# Reshaping a nanobody against a bacterial DUF2442 protein

The target is a DUF2442 domain-containing protein from bacteria.

Target sequence: MYRIFSGVVPMPNYLLKLYLRNGSVRFFDVKSYLKKNEFEILKDMSLFNNVCLNKFDEICWKDLNLKIDKEIVISNMY

Starting nanobody, numbered sequentially like the target: QVQLVETGGGLVQPGGSLRLSCTASGFISRYSYLTWYRQAPGKQRELVAVIWKEGGRTNYTDSVRGRFTISRDNTKNMVYLQMNSLKPEDTAVYYCNVGPNGSWGQGTQVTVSS

In silico complex, binder last:
């Protein structure tokens, strides 16, 4: 019911393409998160590219147990 | 440039155990995270496990969760991967890595066959 995203696609330069259930497309820049110690590992593009949506509409990297809160993504996507 | 040396691989039967060890040319205590990867023939290198400096948190890829344990000993400057309940699909060359780093060691071969 409260799901906003229908898909996430990793793009070059640490950008995420977000498909919304209303049919629109937005982008979220992960570069500011790469400065945080726990997210620094995502500088490895092969790990960054393994991004998914979880059942709570959060952007996550499951093998790293890393996630970005959907409210933060919604507030900063463009 | 960080030099990495992996040891402890070998040939084991399914269900067996191995403990991999890794040394780095610099102190492992200075890196934000330490990792193990593996690469099977004809496949891409994949993450197996990570341990973060902050809080000592760990995580694992789903195929090894519950069977493998990553650990560190800063005093001995060692990174470990304890591998239990080994399966044929765990056969690969295993590599450690430290923080953001562009170089790799030779790796250590793990072969699981009946």
């Amino acid at each position: 019911m409260y799901r906003i995203f229908s898909g996430v696609v990793p793009m070059p330069n640490y950008l995420l393409k977000l498909y919304l259930r209303n049919g629109s497309v937005r982008f979220f820049d992960v570069k500011s998160y790469l400065k945080k110690n726990e997210f620094e590992i995502l500088k490895d593009m092969s790990l960054f590219n393994n991004v998914c949506l979880n059942k709570f509409d959060e952007i996550c990297w499951k093998d790293l147990n890393l996630k970005i809160d959907k409210e933060i993504v919604i507030s900063n996507m463009y | 440039q960080v030099q990495l040396v992996e040891t402890g691989g070998g040939l084991v039967q399914p269900g067996g155990s191995l403990r991999l060890s890794c040394t780095a040319s610099g102190f492992i205590s200075r890196y934000s995270y330490l990792t193990w990867y593996r690469q099977a023939p004809g496949k891409q290198r994949e993450l197996v496990a990570v341990i973060w400096k902050e809080g000592g948190r760990t995580n694992y890829t789903d195929s090894v969760r519950g069977r493998f344990t990553i650990s560190r000993d800063n005093t001995k400057n060692m990174v470990y991967l304890q591998m239990n309940s080994l399966k044929p699909e765990d056969t690969a060359v295993y590599y450690c890595n430290v923080g953001p780093n562009g170089s790799w060691g030779q790796g250590t071969q793990v072969t699981v066959s009946s």

Every structure and outcome here is computed rather than measured, based on predicted complexes assessed where the two proteins meet.

## The binder's CDR1 and CDR3 loops

What does T35H do in the binder's CDR1? The replacement is predicted to be damaging, so the starting design remains the incumbent, the best design so far. Threonine only grazes the target's I41, and with histidine the complex cannot be modelled with confidence. The larger ring may not fit here, though there is no reliable structure to confirm that.

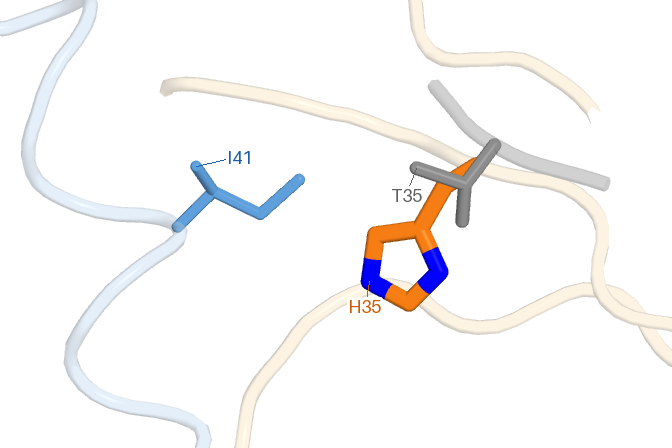
T35H is shown with target I41, with the old side chain in gray, the new one in orange and the target in blue. Throughout, dashed lines are the polar contacts of just the one model drawn; the text goes by what most predictions agree on, which may be fewer bonds.

How does Y33I, in the same loop, fare? It is predicted to be severely damaging and is dropped. The binder's tyrosine rests against E40 and I41 on a target helix, whereas the isoleucine variant has no dependable binding position. Isoleucine is hydrophobic, but its short, branched shape probably cannot stand in for a broad, flat ring.

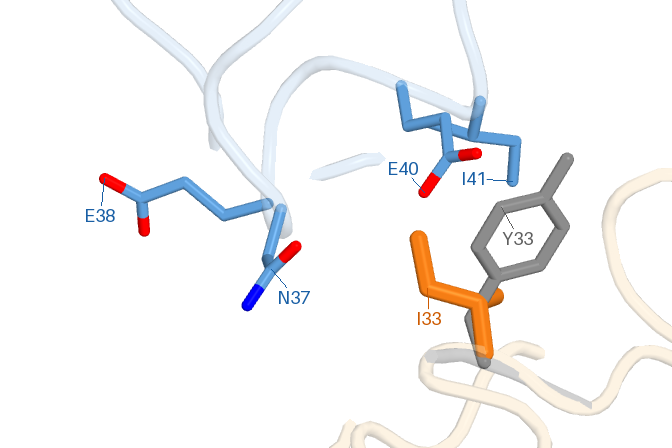
Y33I is laid onto the earlier design's pose beside target N37, E38, E40 and I41.

What about P100N, over in CDR3? This one is predicted to be tolerated, with little overall change, and the incumbent stays. Proline lies against the target's E40, while asparagine leans on the target's K43. The salt bridge between binder D62 and target K62 also disappears, at no evident net cost.

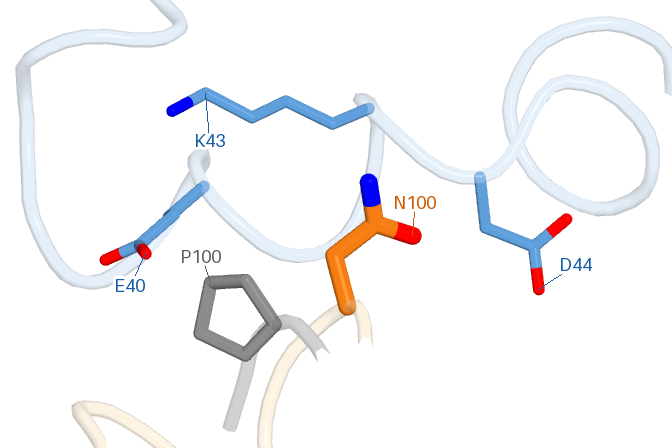
P100N appears with target E40, K43 and D44.

Back in CDR1, what follows from Y33D? The replacement is predicted to be highly damaging and is discarded. The tyrosine's packing against target E40 and I41 gives way to a complex too uncertain to interpret. Aspartate offers little nonpolar surface and would put a negative charge near E40, and either could contribute.

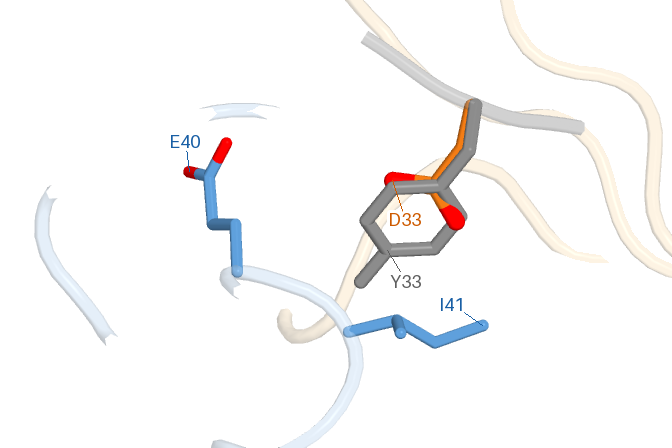
Y33D is superimposed on the earlier design's pose with target E40 and I41.

## CDR2 and the surface it faces

What happens when N59G removes a side chain from CDR2? The change is predicted to be advantageous, and this variant becomes the incumbent. Asparagine hydrogen bonds to the backbone of target K62 and D63 and sits against L64 and N65, while glycine only brushes that stretch.

The gains appear at other binder residues. The backbone of T58 hydrogen bonds to target N65, Y60 forms a backbone-to-backbone hydrogen bond with target D63, and V50 meets target L64. Removing the side chain seems to let the main chains settle together, outweighing both the asparagine's contacts and a lost hydrogen bond from binder Y37 to target D44.

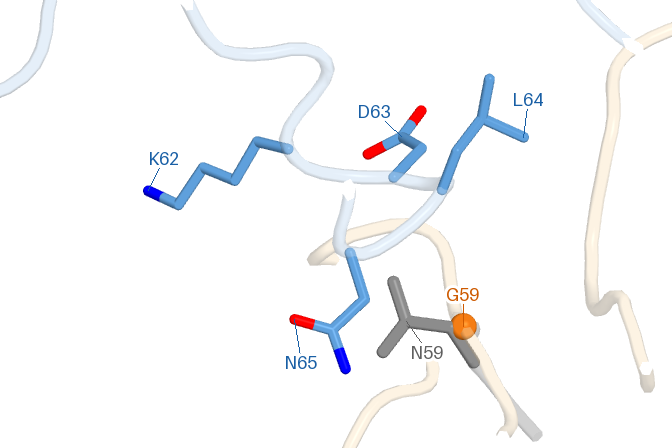
N59G is shown with target K62, D63, L64 and N65.

And if G55S adds a side chain elsewhere in CDR2? This is also predicted to be advantageous, and it joins N59G in the incumbent. Glycine has no consistent contact with the target, but serine hydrogen bonds to the target's E38. A small hydroxyl donor suits that carboxylate and plausibly explains the gain.

The neighbors adjust as well. Binder E54 gains a hydrogen bond to target N37, while binder W52 picks up target I41 and gives up both target L64 and its hydrogen bond to the E38 backbone.

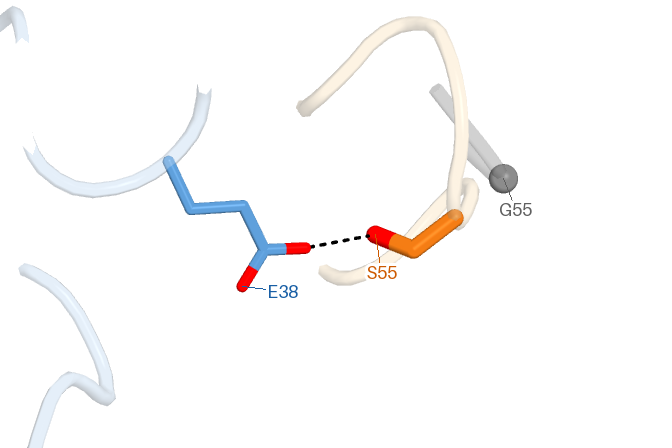
G55S is drawn beside target E38.

What does V50K, also in CDR2, bring? It is predicted to be severely damaging, so valine stays. Valine nestles against the target's L64, and the lysine variant yields no trustworthy arrangement of the two proteins. The likely trouble is a long, charged side chain in a nonpolar spot, where it would shed water with little compensation.

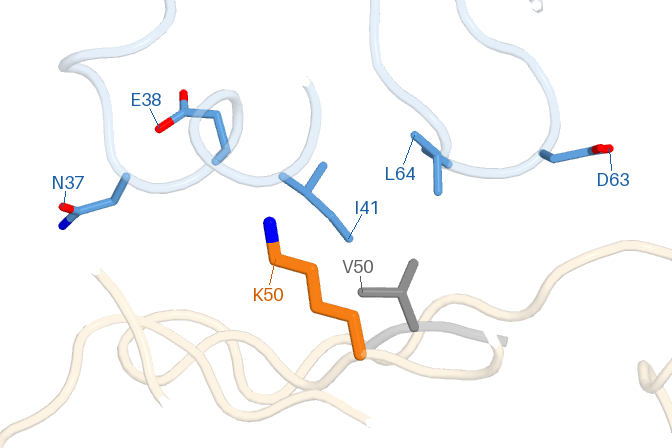
V50K appears with target N37, E38, I41, D63 and L64.

## CDR1 and CDR2 side by side

How does Y33R play out in CDR1? The prediction is that it is strongly damaging, and the incumbent holds. Where tyrosine covers target E40 and I41, arginine forms a salt bridge with E40 and still touches I41. Binder S32 also gains contact with target N37, although binder E54 loses its hydrogen bond to that residue.

These contacts hardly account for so large a drop. They suggest that the ring's shape matters more here than pairing opposite charges.

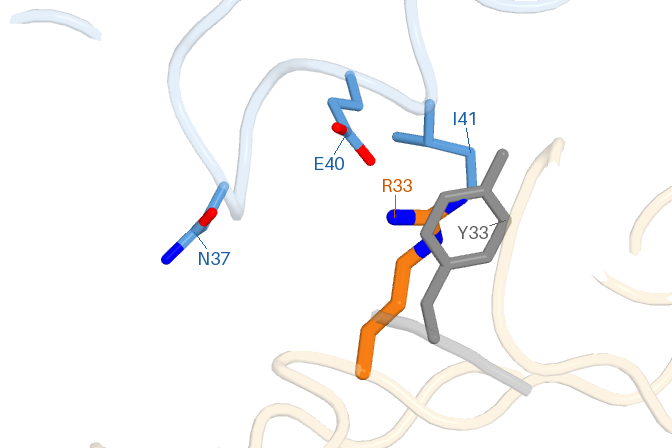
Y33R is shown with target N37, E40 and I41.

What is the effect of E54I in CDR2? It is predicted to be tolerated but brings no real gain, so it is not kept. Glutamate's hydrogen bond to target N37 becomes a glancing touch. Meanwhile, binder W52 trades target I41 for L64 and regains its bond to the target's E38 backbone. Either the N37 bond is worth little or these shifts offset its loss.

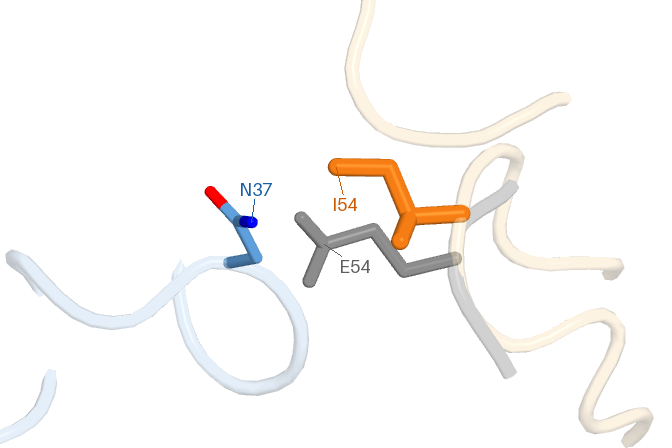
E54I is drawn next to target N37.

What if G59L puts leucine at the far end of CDR2? This is predicted to be heavily damaging, and glycine is retained. Leucine presses against target L64 and N65, which glycine only skims. Binder Y37 recovers its hydrogen bond to target D44, and binder P100 reaches target K43.

However, binder V50 moves from target L64 to I41, and binder W52 loses target I41 and L66. The added bulk appears to lever CDR2 out of its close fit, so better local packing can come with a poorer interface.

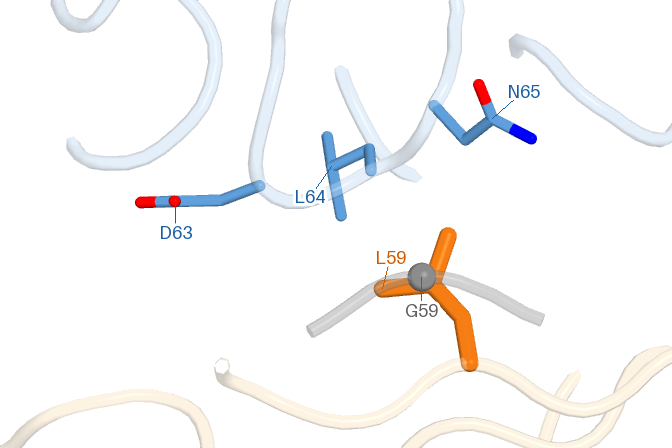
G59L appears with target D63, L64 and N65.

Where does Y33K leave CDR1? It too is predicted to be severely damaging and is set aside. Tyrosine's contacts with target E40 and I41 have no reliably modelled counterpart in this variant. Lysine could in principle pair with E40, but like isoleucine, aspartate and arginine, it lacks the aromatic face this site seems to prefer.

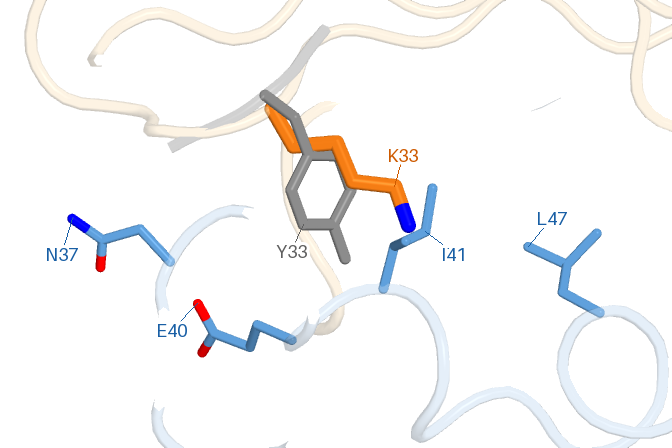
Y33K is overlaid on the earlier design's pose with target N37, E40, I41 and L47.

## Around the target's E38 and E40

What comes of P100V in CDR3? The replacement is predicted to be tolerated, with essentially no change, and is not carried forward. Valine lies against target E40, as proline does, which fits an exchange of small nonpolar residues. Binder W52 swaps target I41 for L64 and a bond to the E38 backbone, and binder E54 loses its bond to target N37.

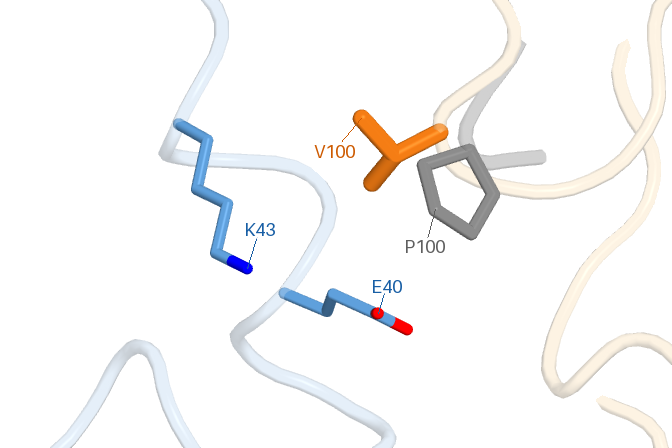
P100V is shown with target E40 and K43.

Does S32T in CDR1 make a difference? It is predicted to be neutral, leaving the incumbent in place. Serine makes only faint contact with target N37 and E40, whereas threonine hydrogen bonds to E40. The new bond may simply replace equally good ones to water.

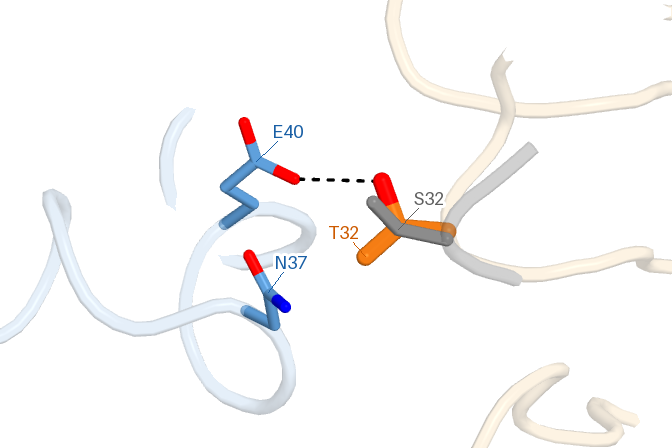
S32T is drawn with target N37 and E40.

How does CDR2 respond to W52V? This large cut in size is predicted to be tolerated, though with no gain to displace the incumbent. Tryptophan spans target E38, I41 and L66, while valine reaches only E38, and the binder's framework residue L47 loses target L64.

Other binder residues may make up the difference: V50 meets target I41, S32 meets target N37, and R57 hydrogen bonds to the target's E38 backbone.

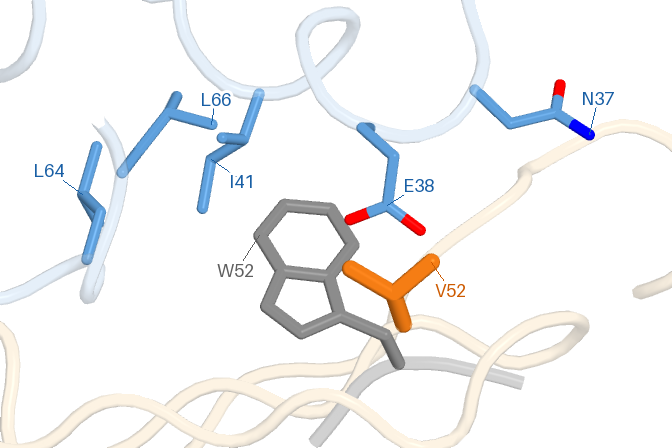
W52V appears with target N37, E38, I41, L64 and L66.

What happens when P100Y gives CDR3 an aromatic ring? The effect is predicted to be neutral, and proline stays. Contact shifts from the target's E40 to its K43 and D44. With asparagine, valine and tyrosine all performing about like proline, this position seems to decide little.

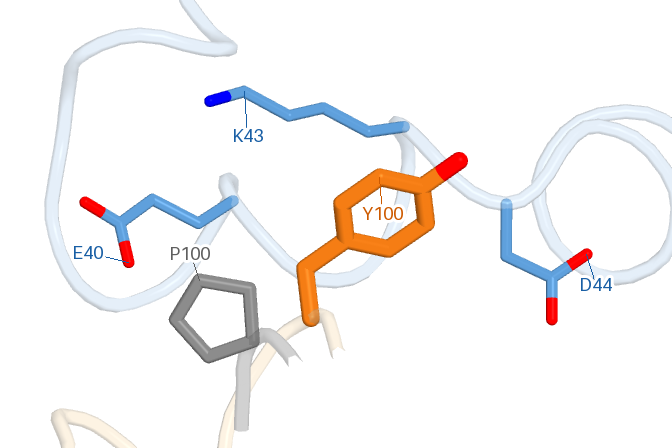
P100Y is shown beside target E40, K43 and D44.

## Along CDR2

What does exchanging rings with W52Y do? It is predicted to be advantageous and enters the incumbent alongside N59G and G55S. Tyrosine keeps the tryptophan's packing against target E38 and L66 and adds a hydrogen bond to the backbone of target L64. It lets go of target I41, which binder V50 takes up.

Since valine does about as well as tryptophan here, sheer bulk is unlikely to be the key. The benefit more plausibly comes from a ring that also places a hydroxyl within reach of the target's backbone.

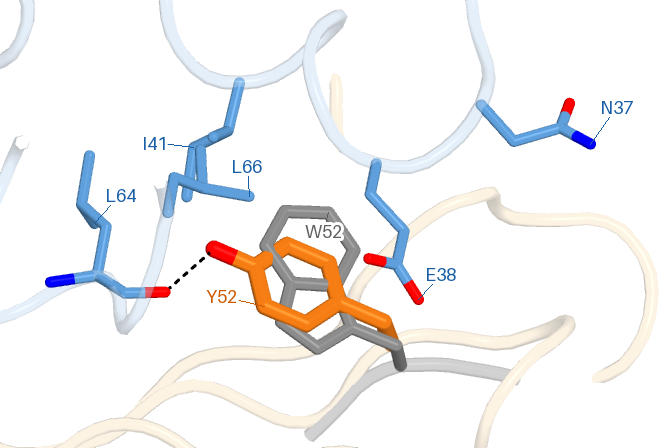
W52Y is drawn with target N37, E38, I41, L64 and L66.

How about shortening a nearby acid with E54D? This is predicted to be tolerated, with no clear advantage, and is not adopted. In the current incumbent, glutamate scarcely reaches target N37. Aspartate hydrogen bonds to it, and binder S32 gains contact with it too. As in the E54I round, bonding to N37 appears to count for little.

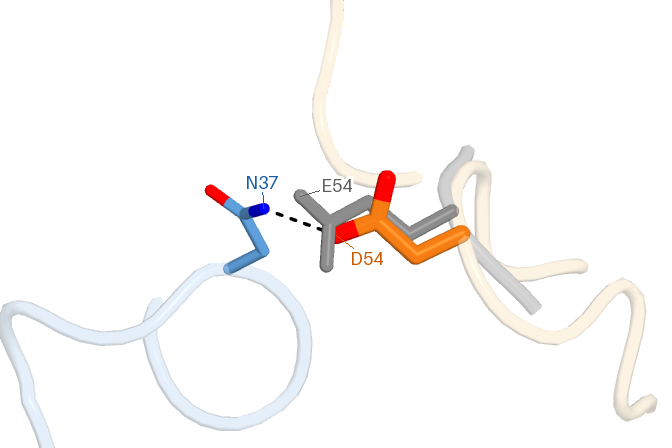
E54D appears next to target N37.

And what does G59Y do to this loop? It is predicted to be severely damaging, so the incumbent stands. Glycine sits lightly against target D63, L64 and N65, and with tyrosine no convincing bound arrangement emerges. Asparagine and leucine also fare worse than glycine, which suggests that the close backbone fit leaves little room for a side chain.

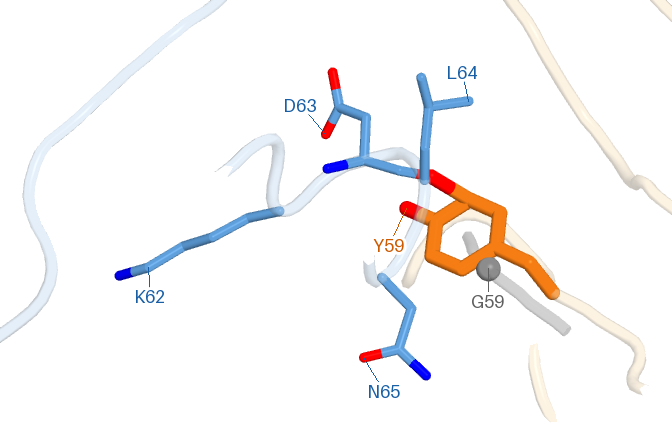
G59Y is shown with target K62, D63, L64 and N65.

## The whole interface

The best design overall is N59G+G55S+W52Y. Together these replacements are predicted to be strongly advantageous over the start, and the interface is modelled with confidence.

Its sequence: QVQLVETGGGLVQPGGSLRLSCTASGFISRYSYLTWYRQAPGKQRELVAVIYKESGRTGYTDSVRGRFTISRDNTKNMVYLQMNSLKPEDTAVYYCNVGPNGSWGQGTQVTVSS

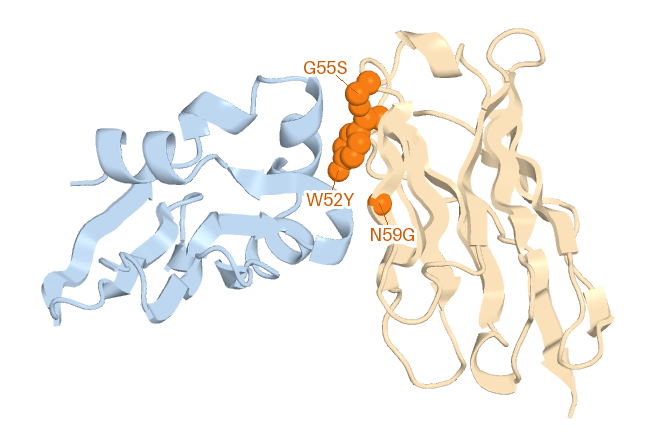
The final complex has the target in pale blue and the binder in pale orange, with orange spheres marking the side chains changed by N59G+G55S+W52Y.

Against this target, the predictions favor a binder that covers a nonpolar patch and hydrogen bonds around its edges. Binder Y33 lays its aromatic ring on target E40 and I41, and the small, hydrophobic V50 meets target I41 and L64. At binder position 52, tyrosine is the best residue tried, combining packing against target E38 and L66 with a bond to the L64 backbone. A small donor at binder position 55 suits target E38, and glycine at 59 appears to let the backbones of binder T58 and Y60 bond to target N65 and D63.

Other contacts support the modelled interface, although no round tests them directly. Binder L47 rests on the target's L47, D63 and L64, and binder T61 hydrogen bonds to target D63. Binder R57 and D62 form salt bridges with target E38 and K62, respectively.

Binder positions 32, 54 and 100 accept every replacement tried without clear benefit. The predictions argue against enlarging binder T35 to histidine, and much more strongly against putting lysine at 50, adding bulk at 59, or trading the ring at 33 for an aliphatic or charged side chain, even one that offers a salt bridge.